# Editing a nanobody against an Actinomyces iron chaperone

The target was an iron chaperone from Actinomyces, possibly a single domain of it: MTTPIDDYLAGLGEADREALEQLRSTILVVIPGATERLAYNLPAFRVAGKVLARFAAYKDHLSYFPHSGTVLAGIEPGLLEGLDHASKGTLRFGVDTPLAPELVEALIRAKAREVGLDLAPSTS

The starting nanobody, numbered sequentially along its chain: QVQLQESGGGLVQAGGSLRLSCAVSGITFSIYYMYWYRQAPGKQRELVAIITSRGTPMYADSAKGRFTISRDNTKNTVYLQMDNLKPEDTAVYYCNAVFGRDKYWGQGTQVTVSS

Structure prediction before any mutation:
């Protein structure tokens, strides 16, 4: 069975697809009950009606969308070191600079707190 | 030459335990994030557990409470302790090492859980 995110990823070049498949897997470890869908034609992960994670591939970079500049402000600065986050609503990355799993977890949990959701811990 | 070699698989009855190992050579093991994936016949490969370079584990729902990932940087080895095994855990288990764009896969070890 394929999801809309499967279809989106299948349309990408191999390097972008592999990078985003790994990101997708990490997201699903943090929010295993998420509904995978497209929102505005981009991959989105939804829990209890709220989008907690989104990403996209573009011609020359990959992006993760926190959906709020305040989510980024709440992330430990060391976790963002070396990443292009000049835009408050976007983290740019590449196949050579993937988002670390602990950063992905921190981003999702910060968004969950912003929207009032309690998530189970992933470490146990 | 980078090599990842899984071991420790086998046949076990439901409720039993196995400990998988993945011995790694040819890289600076301590900076790599290590992953265990599994793939059952006819199914897509799925992530089971992650351990960061600093030793922090993360688990898929199917693994929580039953599996423990760990690493020993002095032996360049990552482990997956699997307890309370179920027939649905039957799969080939693969280790995967990731640092930036550098990604390496082992050849896999078969785990078969009989009822």
């Amino acid at each position: 069975m394929t999801t809309p995110i499967d279809d989106y990823l299948a349309g990408l070049g191999e390097a972008d697809r592999e990078a985003l498949e790994q990101l997708r897997s990490t997201i699903l470890v943090v929010i295993p009950g998420a509904t995978e869908r497209l929102a505005y034609n981009l991959p989105a992960f939804r829990v209890a009606g709220k989008v907690l994670a989104r990403f996209a591939a573009y011609k020359d970079h990959l992006s993760y969308f926190p959906h709020s500049g305040t989510v980024l402000a709440g992330i430990e600065p060391g976790l963002l070191e070396g990443l292009d986050h000049a835009s408050k609503g976007t983290l740019r990355f590449g196949v050579d600079t993937p988002l670390a799993p602990e950063l992905v977890e921190a981003l999702i949990r910060a968004k969950a707190r912003e929207v009032g959701l309690d998530l189970a811990p992933s470490t146990s | 030459q980078v090599q990842l070699q899984e071991s420790g698989g086998g046949l076990v009855q439901a409720g039993g335990s196995l400990r998988l190992s993945c011995a790694v050579s040819g890289i600076t093991f301590s900076i790599y994030y290590m992953y265990w994936y599994r793939q059952a016949p006819g199914k897509q490969r799925e992530l089971v557990a992650i351990i960061t370079s600093r030793g922090t584990p993360m688990y898929a729902d199917s693994a929580k409470g039953r599996f423990t990932i760990s690493r020993d940087n002095t032996k360049n080895t990552v482990y997956l302790q699997m307890d309370n095994l179920k027939p649905e855990d039957t799969a080939v288990y693969y280790c995967n090492a990731v640092f930036g764009r550098d990604k390496y896969w082992g050849q896999g070890t078969q785990v078969t859980v009989s009822s």

All structures were computer models, and all binding effects were predicted from them rather than measured.

## 1. Y59→D and R101→Y

Binder Y59, in CDR2, made a backbone-to-backbone hydrogen bond with target S122 and lay against T123 and S124. Binder R101, in CDR3, formed a salt bridge with target loop residue D96.

Predicted binding was greatly reduced, and the starting design remained the incumbent. The variant had no reliable pose. Tyrosine cannot replace arginine's charge, but the two edits could not be judged separately.

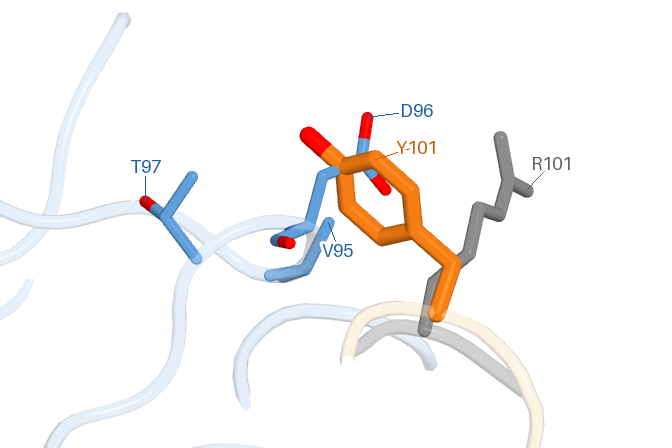
R101→Y on the incumbent's pose near target V95, D96 and T97, with the old side chain gray, the new one orange and target residues blue. Dashes in these pictures mark polar contacts in a single prediction; the text counts only contacts that most of the models share.

## 2. Y33→R, P57→Y and R101→Y

In the binder's CDR1, Y33 rested on target A100, P101 and E102 and hydrogen-bonded to E102. Binder P57, in CDR2, grazed target T123, while R101 paired with target D96.

This variant was expected to be a much weaker binder and was dropped. Its placement was uncertain. The loss of R101's charge was again a suspect, though either other edit could have contributed.

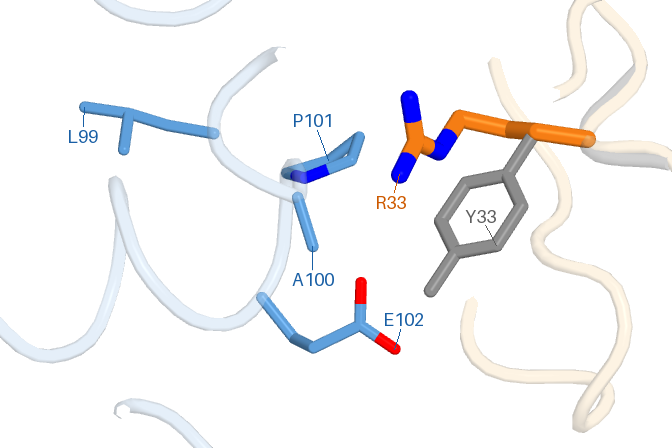
Y33→R on the incumbent's pose, beside target L99, A100, P101 and E102.

## 3. Y33→D

This single edit replaced the binder ring covering target A100, P101 and E102 with a short acidic side chain.

Predicted binding was essentially unchanged, so the incumbent stayed. D33 only brushed target P101, but binder T52 gained packing and a hydrogen bond with target E102, and binder R54 formed a salt bridge to it. CDR2 appeared to compensate for the missing tyrosine.

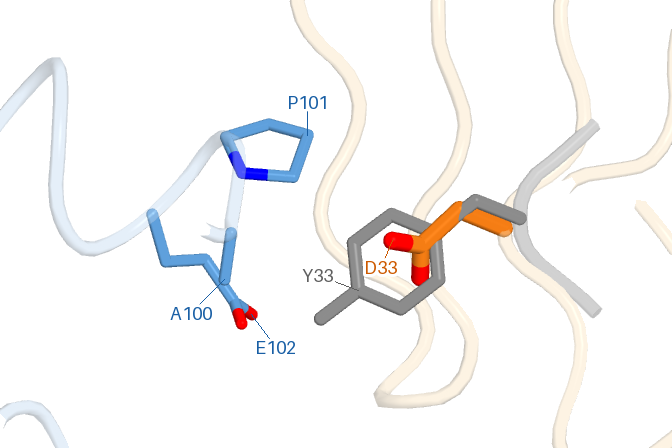
Y33→D beside target A100, P101 and E102.

## 4. Y33→D, Y59→V and K103→R

Binder Y33 sat on target A100 to E102, and Y59 lay along target S122 to S124. Binder K103, in CDR3, made only glancing contact with the target helix bearing E18, A19 and Q22.

Predicted binding was greatly improved, and all three edits passed into the new incumbent. R103 packed against target E18 and hydrogen-bonded to Q22, plausibly helped by arginine's reach and multiple donors. V59 kept the backbone bond to target S122, which needs no aromatic ring. D33 again only brushed target P101, while binder T52 engaged P101 and E102. Since Y33→D alone had been neutral, the gain probably involved one or both of the other edits.

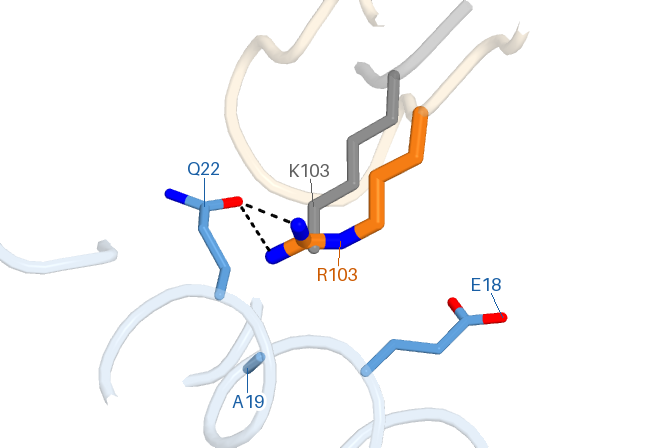
K103→R beside target E18, A19 and Q22.

## 5. Y35→F, M58→W and V98→L

Binder Y35, in CDR1, packed against target Q22 and hydrogen-bonded to it. Binder V98, in CDR3, also touched Q22, and M58, in CDR2, contacted target V29, P101 and E105.

The result was expected to be a far weaker binder and was discarded. No dependable pose emerged. Phenylalanine lacks tyrosine's hydroxyl, and the two larger side chains might have crowded the interface, but no cause was isolated.

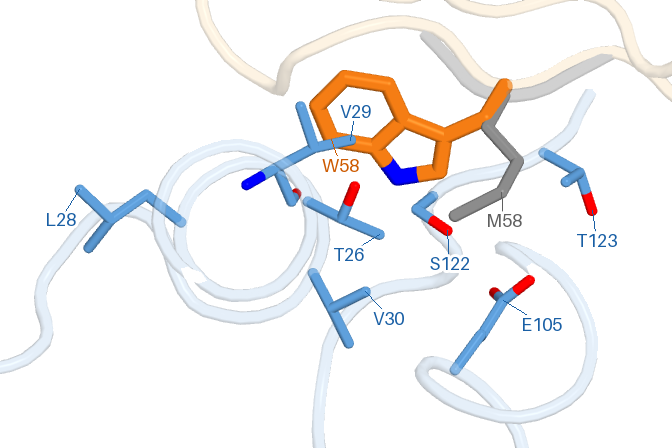
M58→W on the incumbent's pose, among target T26, L28, V29, V30, E105, S122 and T123.

## 6. Y32→T

Binder Y32, in CDR1, had no persistent contact with the target.

Predicted binding was improved, and the variant became the incumbent. T32 made no lasting contact either. Elsewhere, binder D33 and Y35 settled against target P101, and binder I50 against target T26. Binder T52 lost its packing on P101 and its hydrogen bond to target E102, and binder T56 slipped off E102. The effect was presumably indirect, and these mixed changes did not clearly explain it.

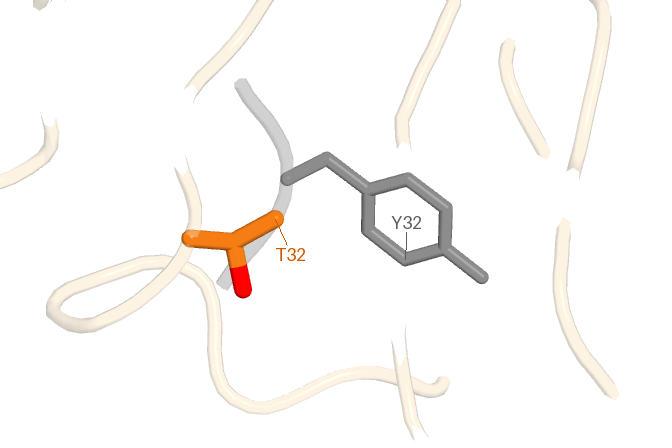
Y32→T, with no target residue near enough to be drawn.

## 7. Y35→R, T56→K and V59→M

Binder Y35 now lay against target Q22 and P101. In CDR2, T56 just reached target E102, and V59 skimmed target V29.

This variant was expected to be a weaker binder, leaving the incumbent in place. R35 packed on target Q22 and hydrogen-bonded to its backbone and to T26. K56 touched target E102 and T123 and formed a salt bridge with E105, while M59 made the backbone bond to target S122. However, position 35 no longer packed on target P101, and binder Y37 lost its hydrogen bond to Q22. Those losses may have outweighed the new polar contacts.

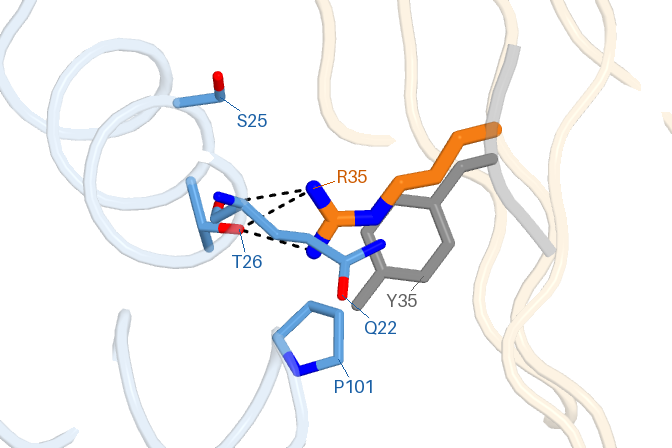
Y35→R beside target Q22, S25, T26 and P101.

## 8. Y35→F and R101→Y

Binder Y35 spanned target Q22 and P101, and binder R101 held the salt bridge to target D96.

Predicted binding fell steeply, and neither edit was kept. The variant could not be placed with confidence. It retained a ring at position 35 but lacked both the hydroxyl there and the charge at 101, so either loss might have mattered.

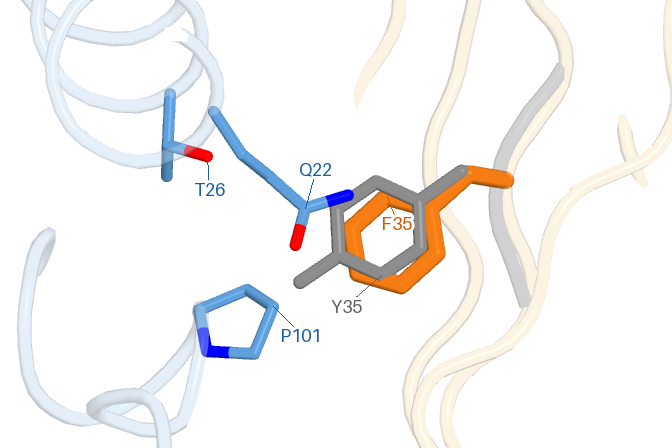
Y35→F on the incumbent's pose, near target Q22, T26 and P101.

## 9. Y35→Q, V98→K and R101→K

Binder Y35 touched target Q22 and P101. In CDR3, V98 rested on target P98 and R101 paired with target D96.

A much weaker binder was predicted, and the incumbent stood. There was no trustworthy pose. Lysine preserved the charge at 101, but the variant also lost a ring and put a charge against proline, leaving open whether lysine could stand in for arginine.

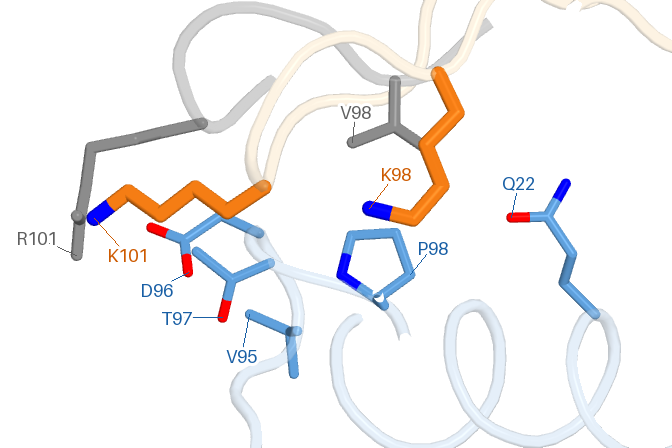
V98→K and R101→K on the incumbent's pose, near target Q22, V95, D96, T97 and P98.

## 10. Y35→G

This edit removed the whole binder side chain lying against target Q22 and P101.

Predicted binding was sharply reduced, and the edit was rejected. The model found no settled pose. As a lone edit, it showed that position 35 mattered in its own right. Glycine probably left a gap and may have loosened the binder's backbone.

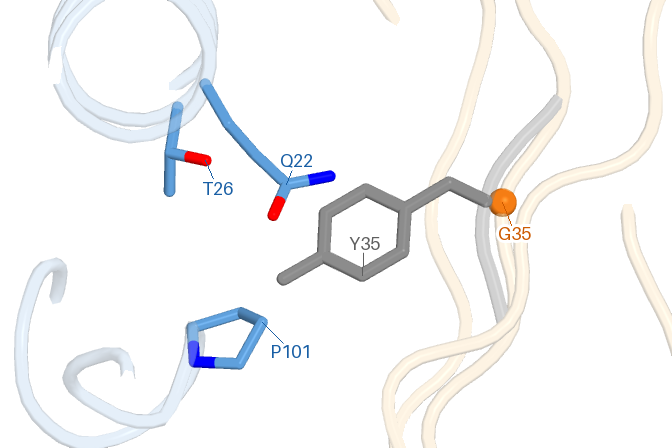
Y35→G on the incumbent's pose, near target Q22, T26 and P101.

## 11. Y35→I

Here the binder tyrosine contacting target Q22 and P101 gave way to a branched hydrophobic residue.

This too was expected to be a far weaker binder and was set aside. Its pose was unresolved. Hydrophobicity alone seemed insufficient, since isoleucine lacks tyrosine's reach, flat face and hydroxyl.

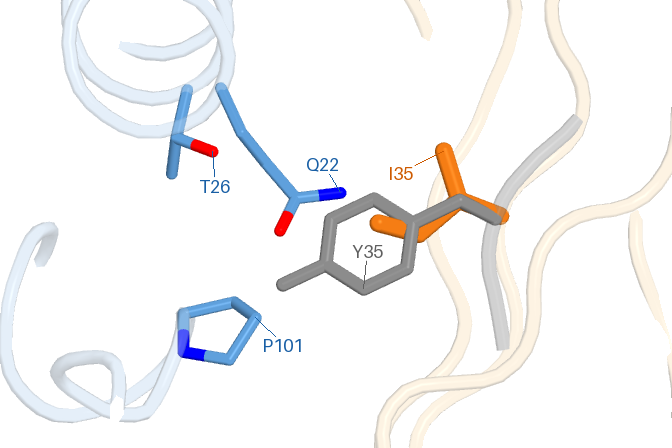
Y35→I on the incumbent's pose, near target Q22, T26 and P101.

## 12. Y35→Q and R103→T

Both old binder residues met target Q22. Y35 packed against it and P101, while R103 hydrogen-bonded to it and lay along target E18 and A19.

Predicted binding was greatly reduced, so the incumbent remained. No convincing pose was obtained. Threonine was probably too short to reproduce arginine's contacts, but replacing Y35 might have been enough to explain the result.

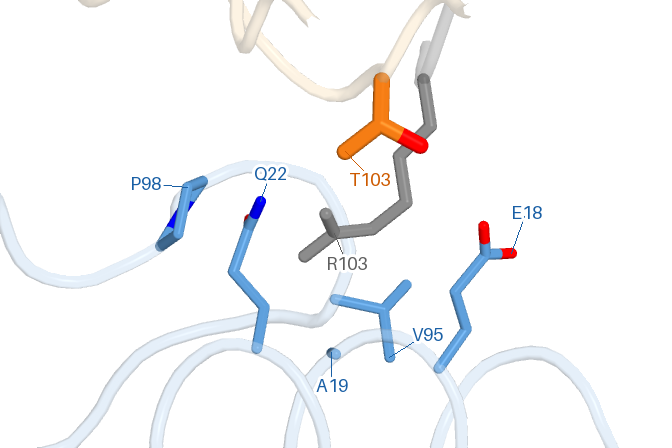
R103→T on the incumbent's pose, near target E18, A19, Q22, V95 and P98.

## 13. Y35→Q, R54→L and V98→A

Binder R54, in CDR2, formed a salt bridge with target E102. Binder Y35 contacted target Q22 and P101, and binder V98 touched target P98.

The combination was expected to be a much weaker binder and was not retained. It lacked a reliable placement. Leucine removed a charge and alanine offered less packing surface, but with Y35 also gone, neither could be blamed individually.

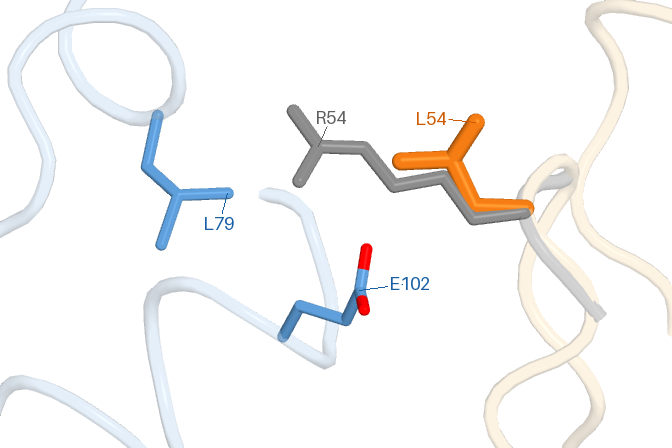
R54→L on the incumbent's pose, beside target L79 and E102.

## 14. R101→E

This edit reversed the charge of the binder residue that packed against target D96 and formed a salt bridge with it.

Predicted binding dropped heavily, and R101 was kept. The variant's pose was uncertain, but the single edit tied the loss to this position. Glutamate could not make the salt bridge and would probably repel the target's aspartate.

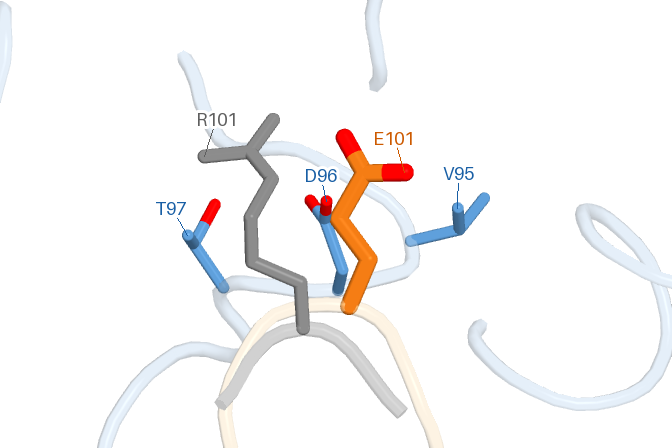
R101→E on the incumbent's pose, near target V95, D96 and T97.

## 15. S53→I and T56→H

Both edits fell in the binder's CDR2, where S53 had no consistent target contact and T56 only grazed target E102.

The variant was expected to be a stronger binder and became the incumbent with both edits. H56 packed against target E102 and hydrogen-bonded to E105, while I53 still made no stable contact. Binder T52 regained its hydrogen bond to E102, and binder P57 and M58 packed against target T123 and S122, respectively. Histidine's polar ring plausibly suited this acidic helix, although an indirect contribution from I53 could not be excluded.

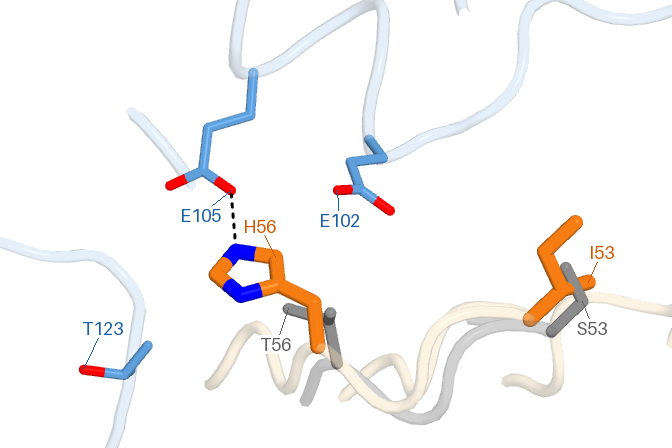
T56→H and S53→I, with target E102, E105 and T123.

## 16. Y35→K and R101→Y

In the new incumbent, binder Y35 rested on target Q22, and binder R101 still paired with target D96.

Predicted binding was severely reduced, and the incumbent was retained. No credible pose emerged. The likely costs were the missing ring and salt bridge, at two positions already shown to be sensitive to single edits.

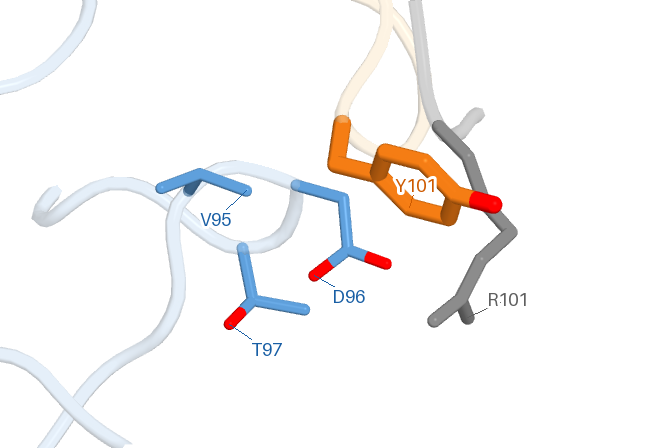
R101→Y on the incumbent's pose, beside target V95, D96 and T97.

## The final design

The best design was variant 15: QVQLQESGGGLVQAGGSLRLSCAVSGITFSITDMYWYRQAPGKQRELVAIITIRGHPMVADSAKGRFTISRDNTKNTVYLQMDNLKPEDTAVYYCNAVFGRDRYWGQGTQVTVSS

It carried Y32→T, Y33→D, S53→I, T56→H, Y59→V and K103→R. Its interface was modelled with confidence, and it was expected to be a much stronger binder than the starting nanobody.

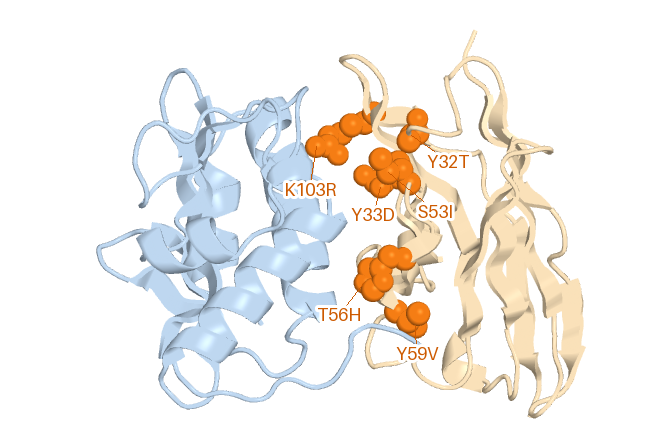
The whole final complex, with the target pale blue, the binder pale orange and side chains differing from the start as orange spheres.

## What the predictions favored

The clearest preferences were for binder tyrosine at 35, against target Q22, and arginine at 101, opposite target D96. Target Q22 also took hydrogen bonds from binder Y37, N96 and R103, with the long R103 side chain lying along target E18 and A19.

The target's acidic E102 and E105 appeared to suit hydrogen-bond donors and positive charge in CDR2, supplied by binder T52, R54 and H56, with R54 also reaching target E76. Nonpolar binder residues provided packing: L47 on target S25 and V29, I50 on T26 and P101, M58 on P101, and V98 on P98. Binder V59 and K64 hydrogen-bonded to the backbone of the target's tail at S122 and P121, respectively. Most of these roles were inferred from contacts rather than isolated edits.

Tyrosine was dispensable at binder positions 32, 33 and 59, and threonine was preferred at 32. The predictions argued against replacing Y35, especially with glycine or isoleucine, and against an acidic residue at 101. Every variant that altered either position was predicted to bind more weakly, even one that gained new polar contacts.